A helical surface that mixes acidic side chains with aromatic and aliphatic ones poses two chemical problems at once. A binder has to cover the greasy parts closely enough to displace water, while giving nearby carboxylates a charge or hydrogen bond in return for the water they lose. The site on this target, a hemerythrin domain-containing protein from Mesorhizobium, was such a surface, and the binder was a nanobody of 126 residues. All structures and changes in binding described here came from computer predictions, and none was measured.

Target sequence: MADQLPNVDRLQCLNLANSIVPLTRDVHRYEETVVFPAYEAALTMAKASLSSVTRLRAEHIEDECFAGEVTEALLAIGHGEGTENAEAVGFMLRGFFESLRRHIAFEREHLLPRIGIDE

Starting nanobody: QVQLQESGGGLVQAGGSLTLSCAVSGLIDSIKTVGWFRQAPGKEREFVAAIMWRRGITYYTDSVKGRFTISRDNAKNTVFLQMNSLKPEDTAVYYCAASRRYNLLYIGSESAYNYWGQGTQVTVSS

A model of the two together, with the target as the first chain:
């Protein structure tokens, strides 16, 4: 994909744009309905603050805002609002995937040990 | 209602270094991207570098890559531009700018930024 940025397939951009927000919301819905309640229960049993859960929910809001702007950019490229700035497109996509990876790593570091401890 | 205050400009010899600061205050939770622009005498204002406020991801114009580093201090709501290996052509008024959007495709466009500082002069002598 990155090797083809100057010749980006506009249909691929449109297809990717259609999937980013739904994917992000589906992951967040699972986390908010399954993962966060289990983590809250573990924190409550340990008599720990729930401030980390509040922070995680705020991060979901920011992640959805970012996903929306990525979608707008991909739609613009796909509809012929092409940009000569192929490097900016690459940074945009890298930024999105780095953000998602950091989110998952945070959950692995902070949530999964607490959930496992409760078992 | 975001205020930006630059500092750190001055006179420096070619090959030298200088660090600019941009203090961000007001409704800072609304800010997604902070950037630096510069305007040399007789030229249009041009993009230098930007950082996504919360995500820390950085962008640079080609002429400064490897010489300039943009960063932020999480605790002080301050963005820095560390400028190394300065050249006479880096002489300009440097402006800090902030946007309520990540700006992705338009990160280098002046019109994508909602708030601007007053500018700080950087002069690089031969």
């Amino acid at each position: 994909m990155a090797d083809q940025l100057p010749n980006v397939d506009r249909l691929q951009c449109l297809n990717l744009a259609n999937s980013i927000v739904p994917l992000t919301r589906d992951v967040h819905r699972y986390e908010e309905t399954v993962v966060f309640p289990a983590y809250e229960a573990a924190l409550t049993m340990a008599k720990a603050s729930l401030s980390s859960v509040t922070r995680l929910r705020a991060e979901h809001i920011e992640d959805e805002c970012f996903a929306g702007e990525v979608t707008e950019a991909l739609l613009a490229i796909g509809h012929g609002e092409g940009t000569e700035n192929a490097e900016a497109v690459g940074f945009m996509l890298r930024g999105f995937f780095e953000s998602l990876r950091r989110h998952i790593a945070f959950e692995r570091e902070h949530l999964l040990p607490r959930i496992g401890i409760d078992e | 209602q975001v205020q930006l205050q630059e500092s750190g400009g001055g006179l420096v010899q070619a090959g030298g270094s200088l660090t600019l600061s941009c203090a961000v205050s007001g409704l800072i939770d609304s800010i997604k991207t902070v950037g630096w622009f510069r305007q040399a005498p007789g030229k249009e204002r041009e993009f230098v570098a930007a950082i996504m406020w919360r995500r820390g991801i950085t962008y640079y114009t080609d002429s400064v890559k490897g010489r300039f580093t943009i960063s932020r201090d999480n605790a002080k709501n301050t963005v820095f531009l560390q400028m190394n290996s300065l050249k006479p052509e880096d002489t300009a008024v440097y402006y800090c700018a902030a946007s309520r959007r990540y700006n992705l495709l338009y990160i280098g466009s002046e019109s994508a930024y909602n708030y601007w500082g007053q500018g700080t002069q950087v002069t690089v002598s031969s």

Residues are numbered sequentially along each chain, without an antibody numbering scheme. In the starting model, the binder's Lys32 in CDR1, Arg55 in CDR2 and Arg101 in CDR3 formed salt bridges with the target's Glu62, Asp63 and the Glu69/Glu72 pair, respectively. Each variant was built on the running best and compared with it.

The first variant had valine in place of the binder's Leu104, a CDR3 residue resting against the target's Phe66, Glu69, Val70 and Met92. It was predicted to bind more weakly, and the starting design was retained. Valine kept those neighbors and added Ala73, so the contacts did not explain the loss, although a shorter side chain can touch the same residues while filling the space less snugly.

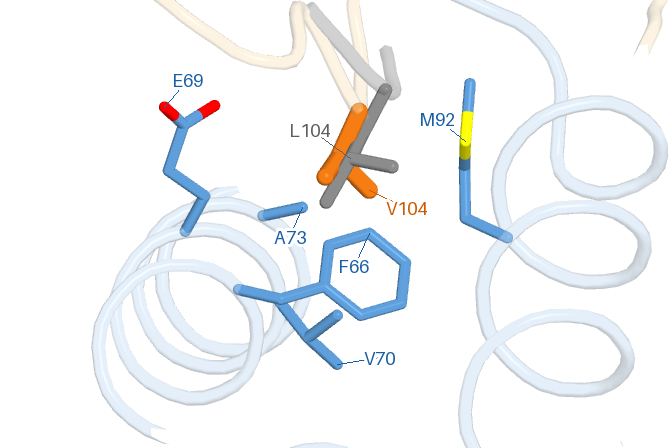
Valine (orange) in place of the binder's Leu104 (gray), with the target's Phe66, Glu69, Val70, Ala73 and Met92 in blue. In every panel, a dashed line is a polar contact in that particular model; the text goes by what most predictions agree on, which may be fewer bonds.

Next came lysine in place of Gly108, a CDR3 residue with no persistent contact with the target. Predicted affinity was essentially unchanged, and the swap was not kept. The lysine only grazed the target's Asn85, suggesting that its charge lay too far out to matter much.

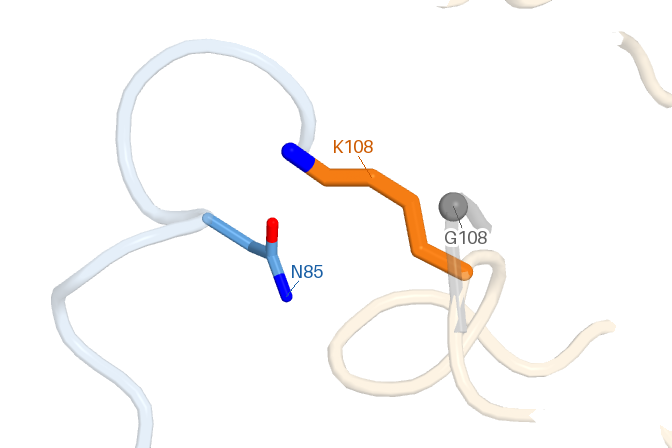
Lysine in place of Gly108, with the target's Asn85.

One variant combined tryptophan in place of Tyr59 in CDR2 with tyrosine in place of Asn103 in CDR3. Tyr59 had brushed the target's Phe91 and Met92, while Asn103 made a backbone hydrogen bond to Glu69. Together the swaps were expected to reduce affinity sharply, and they were dropped. The variant could not be placed reliably on the target. Either larger side chain might have crowded the interface, but their effects could not be separated.

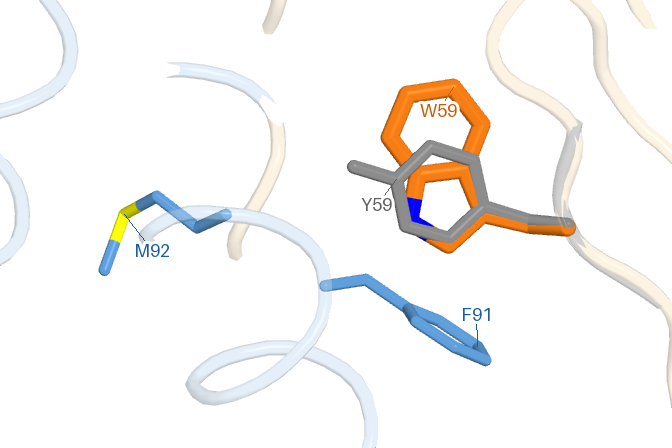
Tryptophan in place of Tyr59, with the variant overlaid on the earlier pose beside the target's Phe91 and Met92.

Serine was then tried in place of the binder's Arg101, which lay along the target's Glu69 and formed salt bridges with it and Glu72. Binding was predicted to be much weaker, so arginine stayed. No dependable bound arrangement emerged. Serine is short and neutral, and presumably could neither reach nor compensate the two carboxylates.

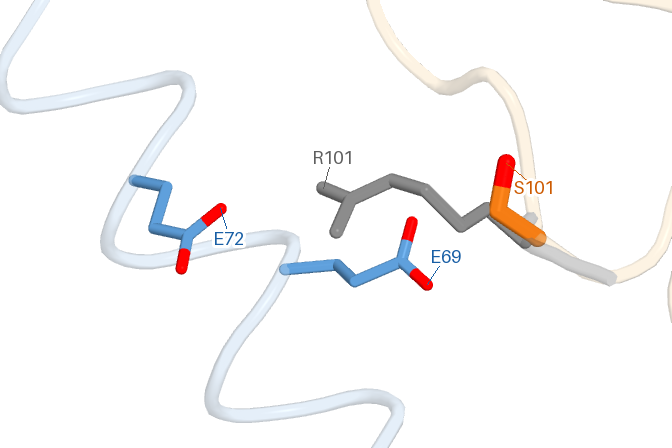
Serine in place of Arg101, with the target's Glu69 and Glu72.

Leucine in place of Arg101 altered the same link to Glu69 and Glu72. This swap too was expected to reduce affinity greatly and was discarded, with the binding position again uncertain. Since neither a small polar residue nor a larger hydrophobic one would substitute, the likely requirement was arginine's positive charge and reach.

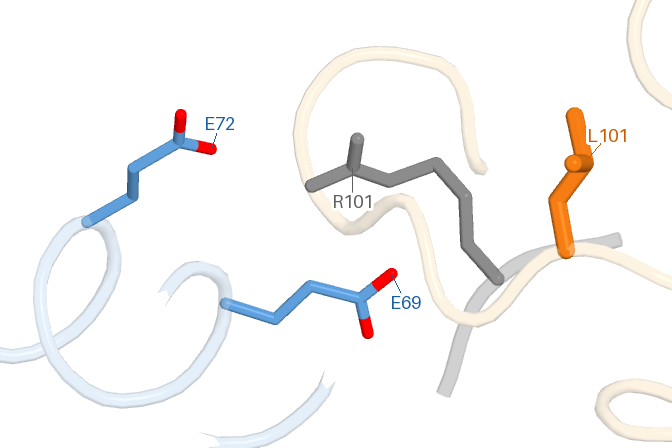
Leucine in place of Arg101, with the target's Glu69 and Glu72.

The following variant paired serine in place of Arg54 with lysine in place of Gly108. Arg54, in CDR2, had leaned on the target's Glu62 without forming a salt bridge, and Gly108 had no lasting partner. The pair was predicted to bind more tightly and became the running best. Ser54 hydrogen-bonded to Asp63 and sat against Phe66, while Lys108 again only skimmed Asn85. The binder's Met52 and Arg55 lost their packing with Phe66, but Arg55 settled against Asp63, Phe96 and Ser99. Because the lysine alone had made little difference, serine was the probable source of the gain, perhaps by supplying a short hydrogen bond and giving its neighbor room.

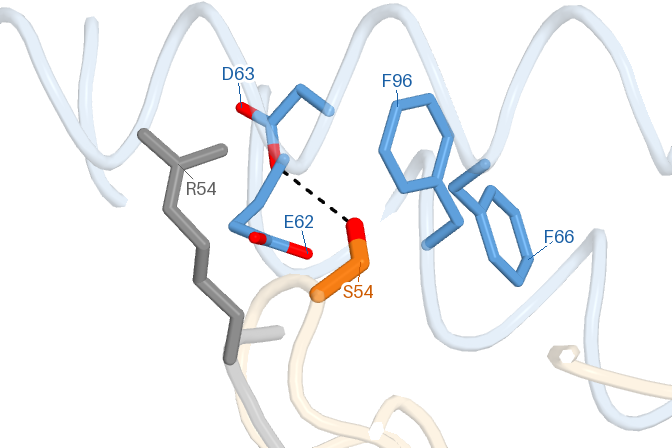
Serine in place of Arg54, with the old binder overlaid on the new pose and the target's Glu62, Asp63, Phe66 and Phe96.

Asparagine in place of Tyr106 changed a CDR3 residue that made only glancing contact with the target's Asn85. A large reduction in affinity was expected, and tyrosine was kept. Asn106 held no consistent contact. Over in CDR2, Ser54 left Asp63 and Phe66 to hydrogen-bond with Glu62, and Arg55 traded packing on Asp63 for Phe66. The lost touch on Asn85 seemed too small to explain the result, so the ring may have supported the loop's shape.

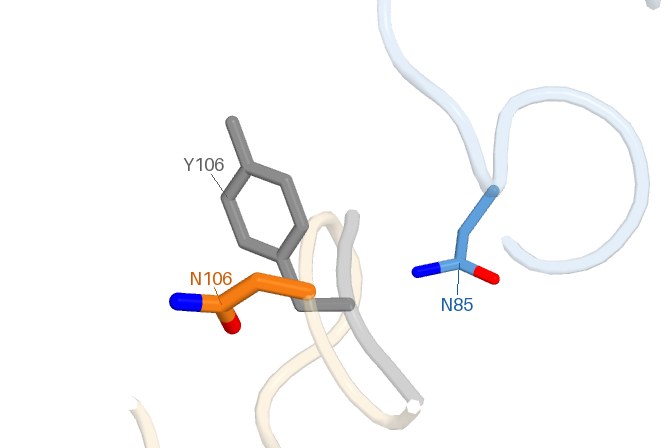
Asparagine in place of Tyr106, with the target's Asn85.

Leucine in place of Arg55 was then combined with histidine in place of Tyr106. Arg55 had formed a salt bridge with the target's Asp63 and stretched across Phe96, Ser99 and Leu100, whereas Tyr106 just reached Asn85. The variant was predicted to bind far more weakly and was set aside. It had no trustworthy docked structure. Losing the salt bridge was a plausible cause, but position 106 had already proved sensitive, and either swap could have been responsible.

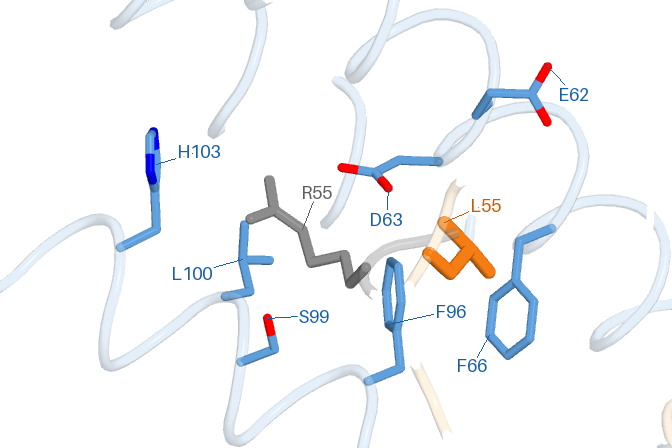
Leucine in place of Arg55, with the variant overlaid on the earlier pose and target residues including Asp63, Phe96, Ser99 and Leu100.

Phenylalanine in place of Tyr59 removed a single hydroxyl from a ring that by now lay against the target's Ala88, Phe91 and Met92. The swap was expected to reduce affinity and was not adopted. Of those partners Phe59 kept only Met92. Ser54 also lost Asp63 and Phe66, and Arg55 shifted its packing from Asp63 to Phe66. The hydroxyl may have helped to seat the ring and, through it, the rest of CDR2.

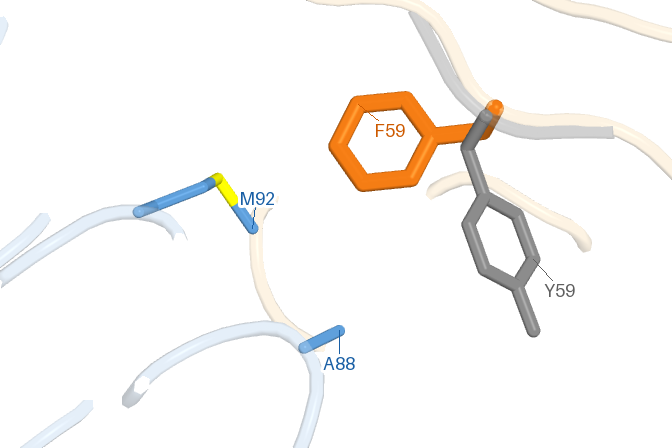
Phenylalanine in place of Tyr59, with the old binder overlaid on the new pose and the target's Ala88 and Met92.

Another variant carried threonine in place of Ile28 and tyrosine in place of Arg55. Ile28, in CDR1, had no regular target contact, while Arg55 engaged the target's Asp63, Phe96, Ser99 and Leu100. Much weaker binding was predicted, leaving the running best as it was. Thr28 remained clear of the target, but Tyr55 moved onto Phe91 and Met92 and the whole nanobody shifted. The binder's Ile57 left Phe66 for Ala88 and Phe91, its Tyr102 gained Met92, and Ser54 lost Asp63 and Phe66. This suggested that the arginine had held CDR2 in register, although an indirect effect of the threonine could not be excluded.

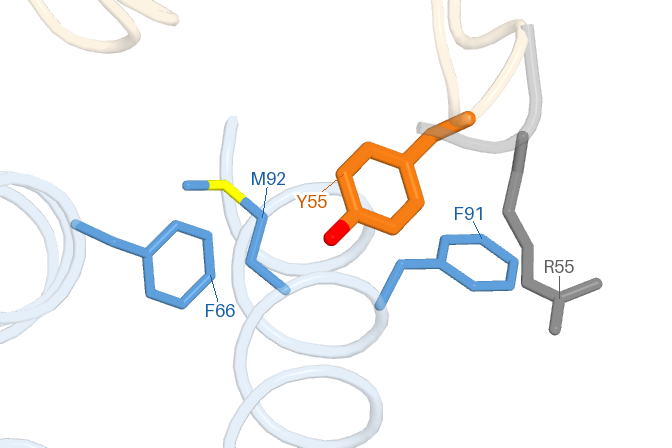
Tyrosine in place of Arg55, with the old binder overlaid on the new pose and the target's Phe66, Phe91 and Met92.

Valine in place of Leu104 was then tried on the design carrying Ser54 and Lys108, where the leucine touched the target's Phe66, Val70 and Met92. Here it was expected to enhance affinity, and the variant became the running best. Val104 gave up Met92 but nestled among Phe66, Glu69, Val70, Ala73 and Val89, and the binder's Met52 regained Phe66. The same swap had been unfavorable in the starting design, so the earlier changes may have seated the nanobody in a way that suited a more compact side chain. A result at one position evidently depended on the rest of the sequence.

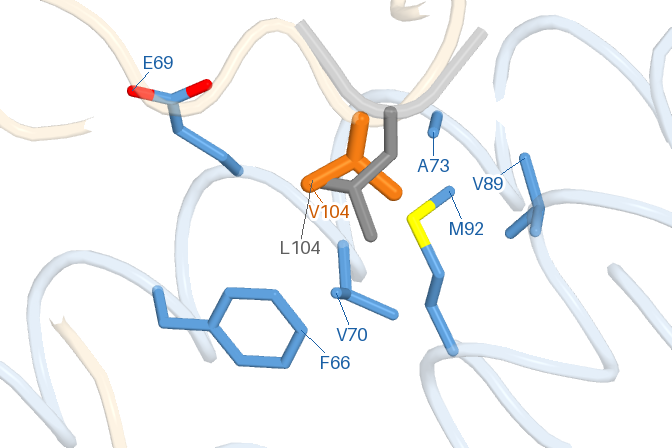
Valine in place of Leu104, with the target's Phe66, Glu69, Val70, Ala73, Val89 and Met92.

Alanine in place of Tyr59 took away the ring that covered the target's Ala88, Phe91 and Met92. This variant was predicted to bind more weakly and was not carried forward. Ala59 made no stable contact, and although the binder's Leu105 gained Asn85, Ser54 and Arg55 slipped just as they had with phenylalanine. Both results pointed to the complete tyrosine side chain as a support for CDR2.

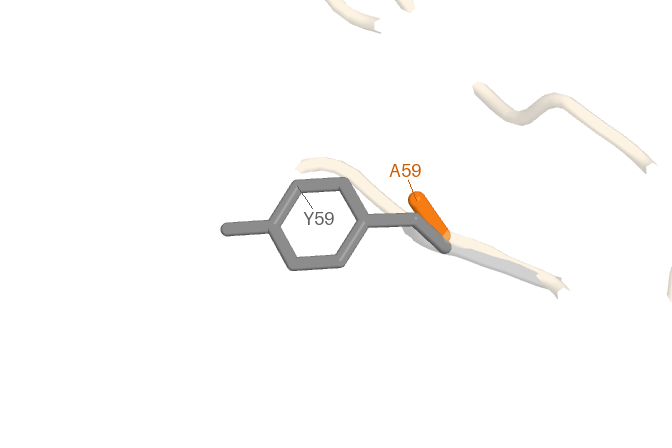
Alanine in place of Tyr59, with the old binder overlaid on the new pose and no target residue near enough to be drawn.

Serine in place of Val104 put a hydroxyl among the target's Phe66, Glu69, Val70, Ala73 and Val89. The expected result was a steep reduction in affinity, so valine remained. No convincing complex was obtained. Leucine and valine had each supplied nonpolar bulk to this largely greasy hollow, whereas serine probably left it underfilled and was costly to strip of water.

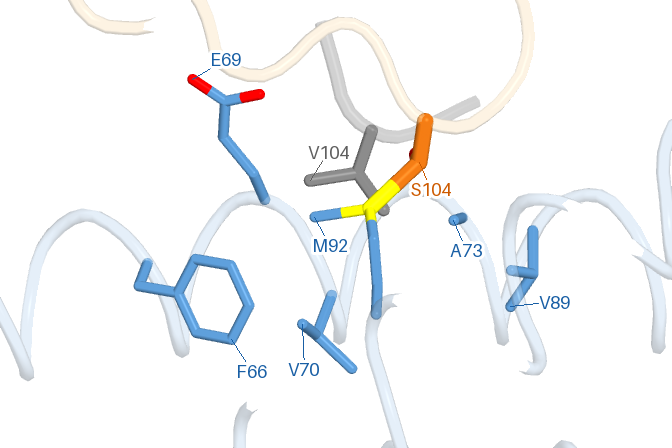
Serine in place of Val104, with the target's Phe66, Glu69, Val70, Ala73, Val89 and Met92.

Arginine was tried in place of Trp53, a CDR2 residue that had no sustained contact with the target. Tighter binding was predicted, and this variant took over as the running best. Arg53 lay against the target's Glu62. No salt bridge was identified, so the gain probably reflected added contact and a general attraction between the positive side chain and this acidic stretch of helix.

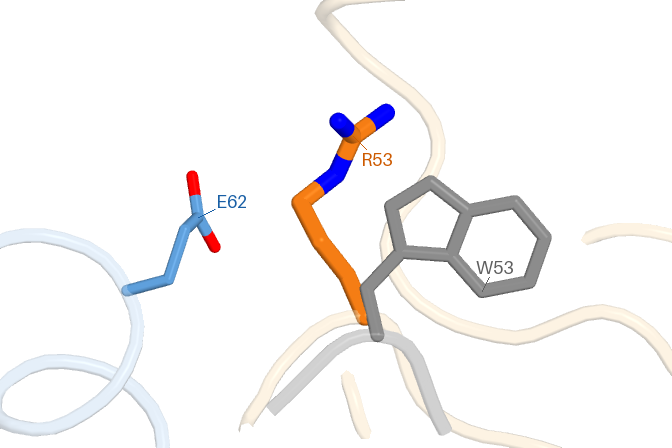
Arginine in place of Trp53, with the target's Glu62.

Phenylalanine in place of Ile57 enlarged a CDR2 side chain that sat on the target's Phe66, Met92 and Phe96. The swap was expected to reduce affinity and was rejected. Phe57 kept Phe66 and Phe96 but exchanged Met92 for Gly95 and Ser99. Elsewhere on the binder, Arg55 lost Leu100, Tyr59 lost Met92, and Tyr106 lost a hydrogen bond it had by then formed with Glu81. The ring was probably too bulky to fit without displacing its neighbors.

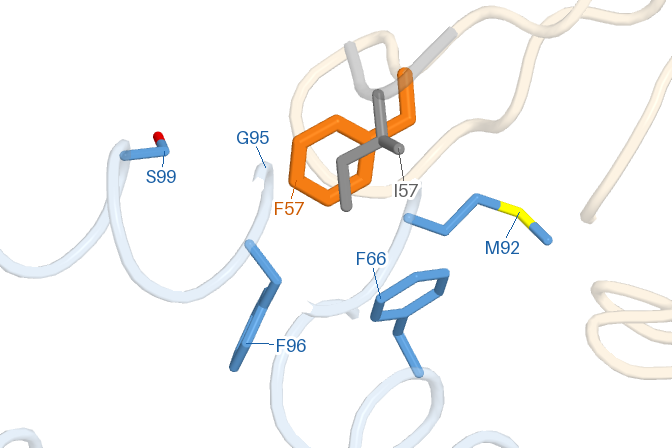
Phenylalanine in place of Ile57, with the target's Phe66, Met92, Gly95, Phe96 and Ser99.

The best design overall carried arginine in place of Trp53, serine in place of Arg54, valine in place of Leu104 and lysine in place of Gly108. It was predicted to bind far more tightly than the starting nanobody, with a confidently modelled interface.

Final nanobody: QVQLQESGGGLVQAGGSLTLSCAVSGLIDSIKTVGWFRQAPGKEREFVAAIMRSRGITYYTDSVKGRFTISRDNAKNTVFLQMNSLKPEDTAVYYCAASRRYNVLYIKSESAYNYWGQGTQVTVSS

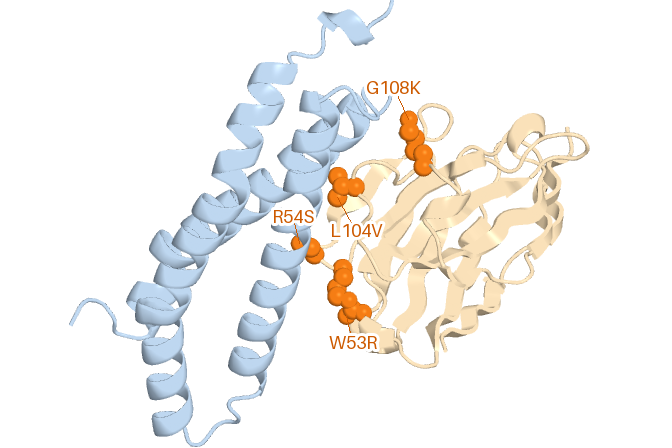
The final complex, with the target in pale blue, the binder in pale orange and the side chains that differ from the start as orange spheres.

For the acidic part of this target, the predictions favored well-placed positive charges on the binder: Arg101 between the target's Glu69 and Glu72, Arg55 at Asp63, and Lys32 and Arg53 beside Glu62. The evidence was most direct for Arg101 and Arg53, since Arg55 was changed only alongside other swaps and Lys32 was never varied. Charge was not useful everywhere. A small hydrogen-bonding serine appeared to suit position 54 better than arginine, and lysine at 108 made no evident difference alone.

For the greasy part, around the target's Phe66, Val70, Met92 and Phe96, the predictions favored closely fitting aliphatic side chains: isoleucine at binder position 57 and, once Ser54 and Lys108 were present, valine at 104. They also favored tyrosine at 59, whose ring covered the target's Phe91 and Met92 and which hydrogen-bonded to Glu87 in the final model, and at 106, which hydrogen-bonded to Glu81. The changes to avoid were neutralizing the salt-bridging arginines, putting a small polar residue at 104, forcing an aromatic ring into 57, and trimming either tyrosine, even where its contact looked slight.